Nanobody substitutions against a Streptomyces TIR domain-containing protein

The target is a TIR domain-containing protein from Streptomyces, possibly a single domain of it: MKYFVSYARRDNSPEHLQEISSFLGQTGRVYIDDLEIHDHGADRVRIVVDALAEADVFIAVQSRNYLSTEWTKWELAKALHDKIEVMALLPNWEFARWGTRQWPWPVNYVHARAISAPSMQPTLP

The starting binder is a nanobody (VHH): EVQLVESGGGLVQPGGSLRLSCAASGFTIELSYVSWVRQAPGKGLEWIGRIDFAGGINYNPSLKSLVTISRDNSKNTLYLQMNSLRAEDTATYYCAKHGGREATLPGIEGIAYWGQGTTVTVSS

A model of the two together, with the target as the first chain:
């Protein structure tokens, strides 16, 4: 199982991201961009796109600001467009599948955004 | 509301086989860590095995040759197949959902919800 973890950087400390990595890592390989080692000058957008293309499951970390950034919205829309299995990791460490009653956000919001990569590079908050 | 209802227990002869079922409601088995646990009369809890989120199955090494855990996601049901049963397999068998961050802890430590149990008696 290969997990791509999508999260709002401002809501998720490196310590919390490590907890998520350890939790999901019991059942598969975990991609969390802020926990990866990147070369200086690396094309971070390309790396994220490639990691997303290899994922079996897309994990949206439920947090206050998850839908407040263009990066998380783009990642979610791309995963849905590419038909990757989409789940949310809820604050109680349970999962909600896309489109079910437990999914924490409106489903129609995601379809209103373009699937093109944001004009901004993924950067620190 | 999380509920687990075990069924399929009863009287079985030594050497026989039995399949237990656990019907889950209020959560999705496919997205969860769920264990089988047993308790022989007058004994403590013995963890049998667990199915995890990715469908991986981990067994108590002392029981691995005797049991098989499986699930049917379309019925939201977990199964325990037991073969070559002996008198020492007489117990109440529980289905149990792990929860929270502790869901990955070994044995019974991560269990948050228990079923009522189903009794298996192995007797000639």

The site on the target spans helix residues E19, F23, Q26 and T27, strand residues Y3, V57, E85, M87 and W93 through R97, and loop residues M1 and N92. Numbering runs sequentially along each chain, not by an antibody scheme. All structures and outcomes here are computed, not measured. Each round starts from the best design so far.

1. When introduced into this binder, L31W/G100H is predicted to impair binding. The pair adds bulky rings to CDR1 and CDR3, but neither the start nor the variant docks reliably, so there are no contacts to explain the loss or to separate the two substitutions. Both are dropped.

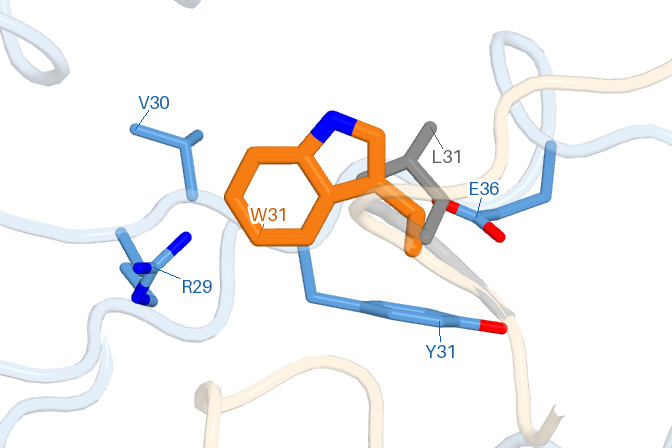
L31W near target R29, V30, Y31 and E36, with the old binder laid onto the new pose, the old side chain gray, the new one orange and target residues blue. The close-ups each come from a single predicted structure, whose polar contacts are dashed; the description keeps to bonds found in a majority of the models.

2. The short version for I111L: worse predicted binding. This CDR3 substitution only moves a branch in a hydrophobic side chain, and with the pose still uncertain, the reason is unclear. I111 stays.

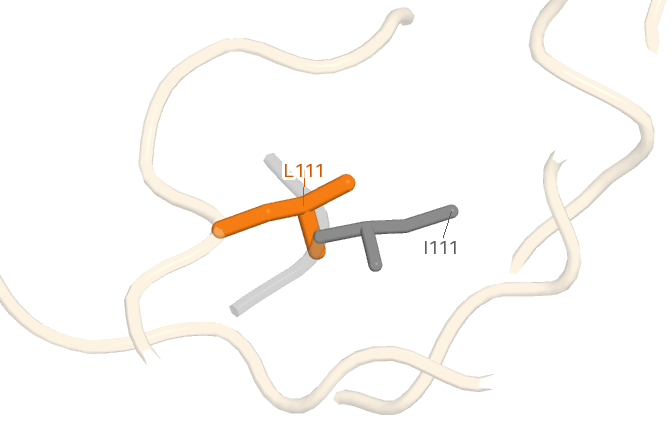
I111L, with no target residue close enough to draw.

3. After F53M/G100E, the binder is predicted to bind more loosely. CDR2 trades a ring for a flexible chain and CDR3 gains a negative charge. Either could be responsible, and there is no dependable pose to consult. The start remains the best design so far.

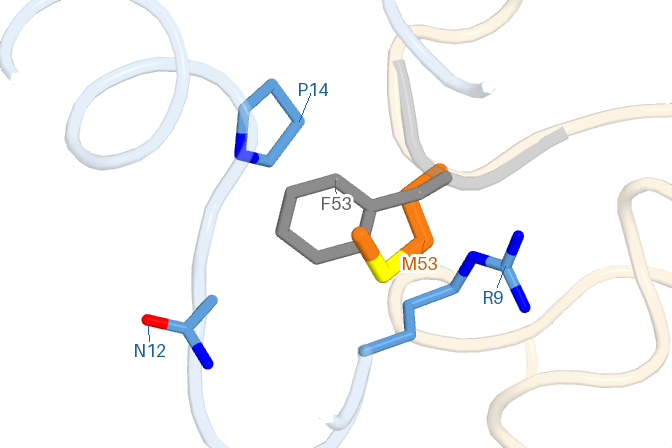
F53M near target R9, N12 and P14, with the old binder laid onto the new pose.

4. Introducing G99L is expected to impair binding. Leucine needs more room and restricts the CDR3 backbone more than glycine does, though without a settled pose either explanation is a guess. G99 is retained.

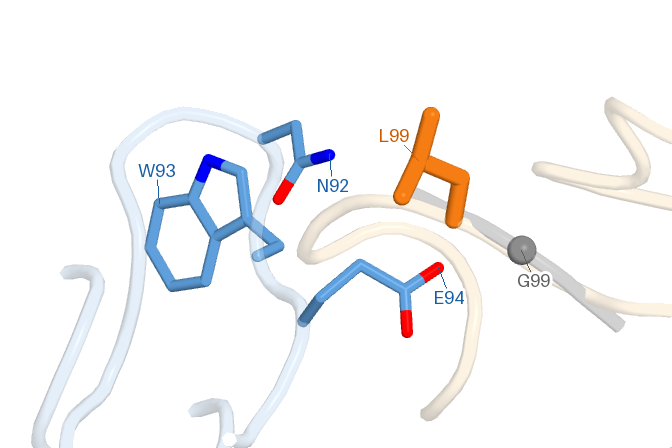
G99L beside target N92, W93 and E94.

5. For R101P, the short version is worse computed binding. Proline removes a positive charge from CDR3 and constrains the loop. Either might matter, but neither design is placed well enough to tell. The substitution is discarded.

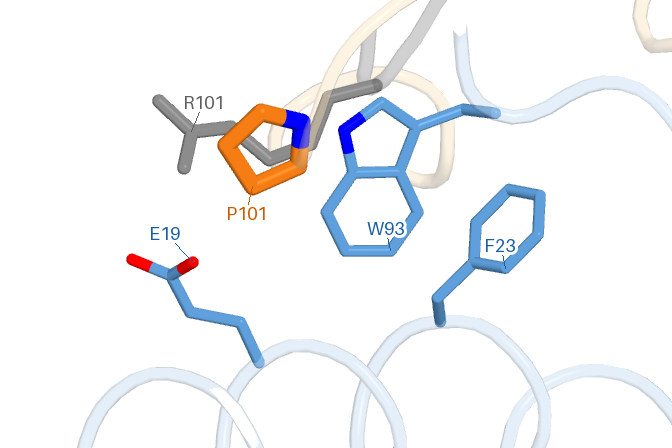
R101P beside target E19, F23 and W93.

6. After L105K, the binder is predicted to bind tighter. The complex now has a well-defined pose, yet the new CDR3 lysine makes no consistent contact with the target. The benefit may be indirect, perhaps because a charged side chain favors a different loop arrangement than leucine does. L105K is carried forward.

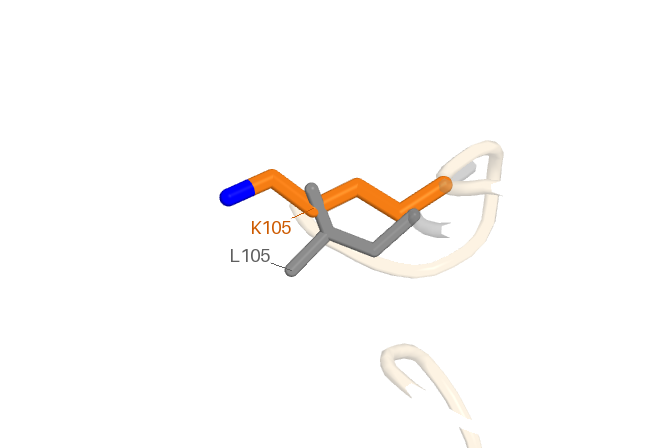
L105K, with no target residue near enough to show.

7. Introduced into this binder, R101K improves predicted binding. In CDR3, the arginine forms a salt bridge with target E19 and lies against both E19 and W93. Lysine keeps the bridge and the W93 contact. No new partner explains the gain, so the slimmer side chain may simply fit better. R101K joins L105K.

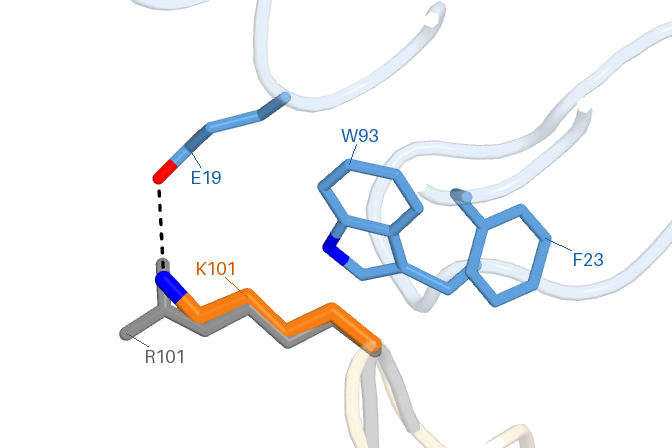
R101K with target E19, F23 and W93.

8. The short version for K97H: much worse predicted binding. Binder K97, at the base of CDR3, forms a salt bridge with target E94, whereas the variant has no reliable pose. Histidine is shorter and mostly neutral, so it probably cannot replace that charge pair. K97 stays.

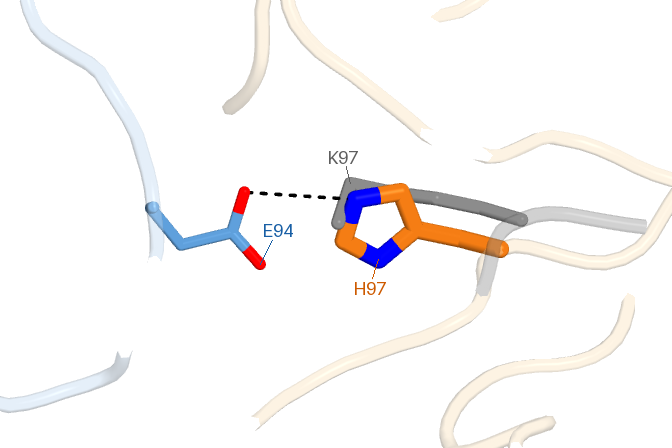
K97H next to target E94.

9. After F53S/K101V, the binder is expected to bind far more loosely. Binder F53 rests against target Y3, M87 and F95, while K101 pairs with target E19 and touches W93. Serine gives up the ring, valine gives up the charge, and the docking becomes uncertain. Both losses plausibly hurt, but their shares cannot be separated. Neither is kept.

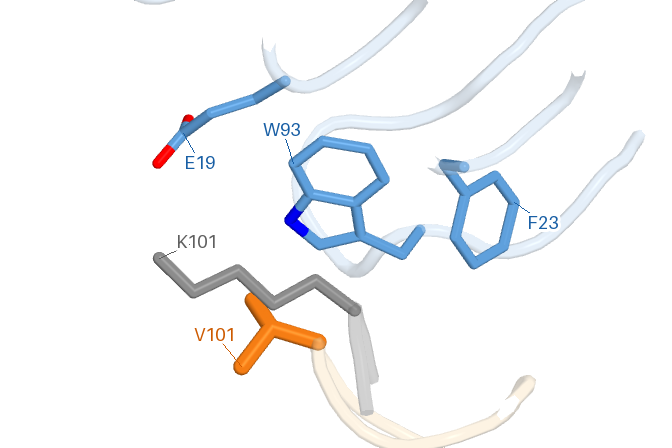
K101V near target E19, F23 and W93, with the variant laid onto the earlier design's pose.

10. Introducing G100I is predicted to impair binding severely. Binder G100 just grazes target F23, N92, W93 and E94, and with isoleucine no clear pose survives. The loop probably passes too close to this surface to accommodate a branched side chain. The glycine stays.

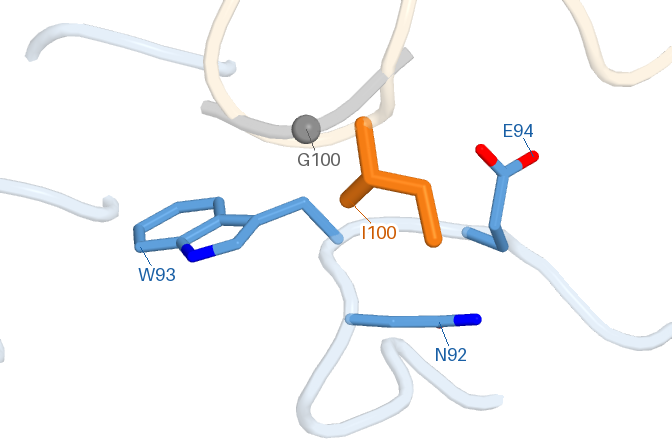
G100I near target N92, W93 and E94, with the variant laid onto the earlier design's pose.

11. In short, L31V leaves predicted binding about the same. In CDR1, leucine reaches target M87, F95 and R97, while the shorter valine reaches only M87. That suggests the extra reach contributes little. With nothing gained, the best design so far keeps L31.

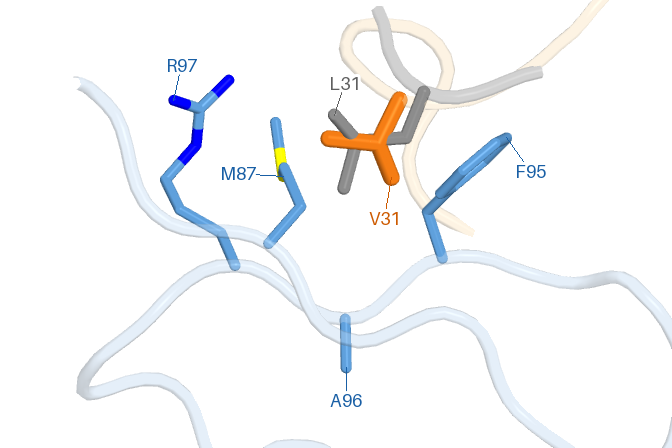
L31V with target M87, F95, A96 and R97.

12. After G100K, the binder is predicted to bind much more loosely. Target E94 is among the residues the glycine brushes, so a positive charge might seem a good match, but the variant cannot be placed with confidence. Room probably matters more than charge here, and the lysine is dropped.

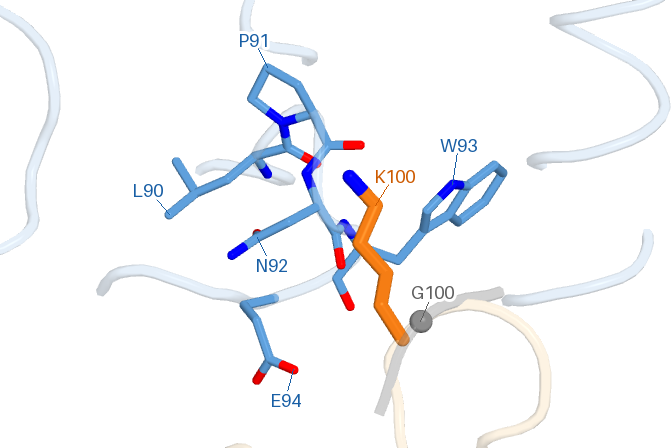
G100K near target L90 through E94, with the variant overlaid on the earlier design's pose.

13. In this binder, G100S sharply impairs predicted binding. Even a small side chain turns glycine's light contact with the target into an unresolved pose. Together with isoleucine and lysine, this suggests that position 100 either has no space for a side chain or needs a backbone shape that glycine adopts most easily. G100 remains.

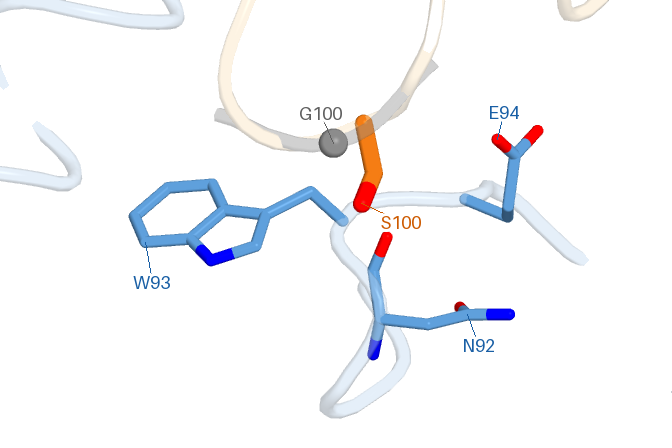
G100S near target N92, W93 and E94, with the variant overlaid on the earlier design's pose.

14. The short version for Y33F/T104S: better predicted binding. In CDR1, Y33 contacts target T27, while F33, lacking the hydroxyl, contacts both T27 and F23. In CDR3, S104 keeps threonine's contacts with target F23 and Q26 and adds a hydrogen bond to the F23 backbone. Binder F53 also picks up target L24. Trimming these side chains may let the binder sit more snugly on the helix, although neither substitution can be credited alone. Both are carried forward.

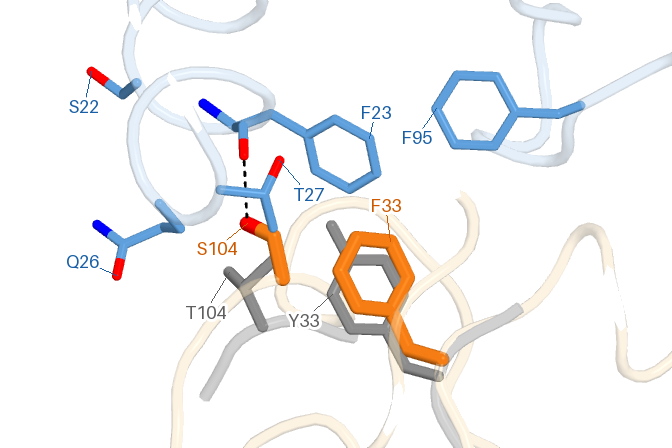
Y33F/T104S with target S22, F23, Q26, T27 and F95.

15. After K101W, the binder is expected to bind far more weakly. Tryptophan still lies against target W93 and makes a hydrogen bond to the E19 backbone, but the salt bridge is gone. A bulky neutral ring appears to be a poor replacement for a positive charge facing this glutamate. K101 is retained.

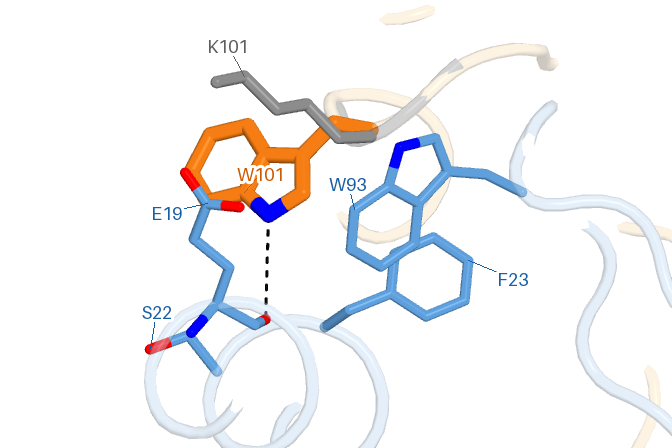
K101W with target E19, S22, F23 and W93.

16. Introducing F33L is expected to impair binding. Phenylalanine touches target F23 and T27, whereas leucine holds no lasting contact. Binder F53 gains those same two partners but loses target M87, as though it shifts to fill a gap at the expense of its own patch. F33 stays.

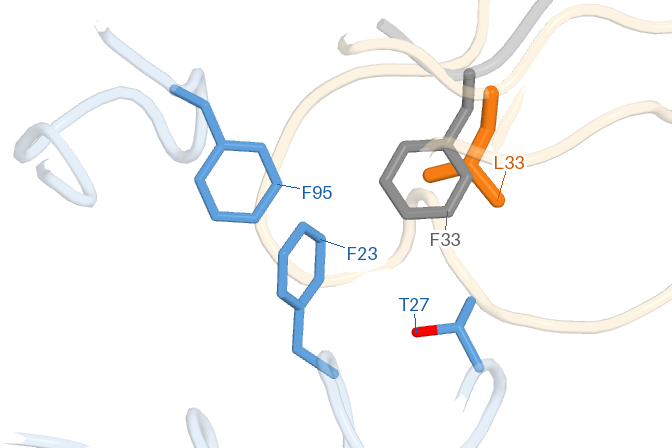
F33L with target F23, T27 and F95.

17. The short version for D52F: better computed binding. This CDR2 position touches target T27 both before and after. Elsewhere, binder A103 gains contact with target F23, and binder F53 loses target L24. A ring may suit this uncharged surface better than a carboxylate, which is costly to shield from water, though the contacts alone do not establish that. D52F is kept.

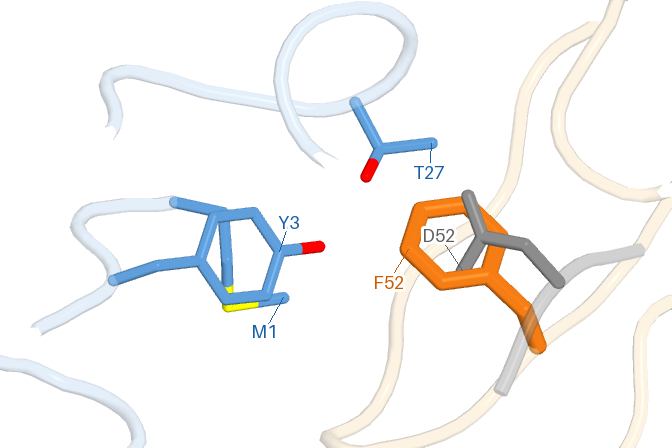
D52F with target M1, Y3 and T27.

The best design overall carries Y33F/D52F/R101K/T104S/L105K, has a confidently modelled interface and is predicted to bind far better than the start: EVQLVESGGGLVQPGGSLRLSCAASGFTIELSFVSWVRQAPGKGLEWIGRIFFAGGINYNPSLKSLVTISRDNSKNTLYLQMNSLRAEDTATYYCAKHGGKEASKPGIEGIAYWGQGTTVTVSS

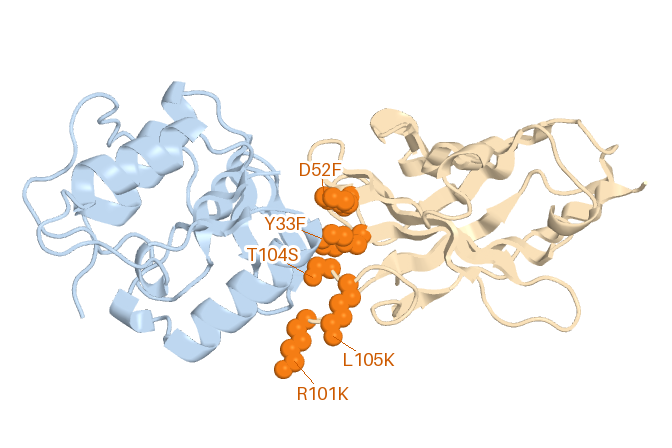
The whole final complex, with the target pale blue, the binder pale orange and the side chains that differ from the start as orange spheres.

For this target, the predictions favor an aromatic cluster supported by salt bridges. Binder F53 covers target Y3, M87 and F95, while binder F33 and F52 meet target T27 and binder A54 touches target M1. Binder lysines at 97 and 101 pair with target E94 and E19, respectively, with K101 also lying against target W93. Binder E30 pairs with target R97, although no round tests that contact.

They also favor small residues where CDR3 runs along the target: glycine at 100, and A103 and S104 against target F23, with the serine bonding to its backbone. Lysine is preferred to leucine at binder position 105 despite having no steady partner, and position 31 accepts leucine or valine. The changes to avoid, by these predictions, are adding a side chain at 100, removing the positive charge at 97 or 101, and giving up the ring at 33 or, less certainly, at 53.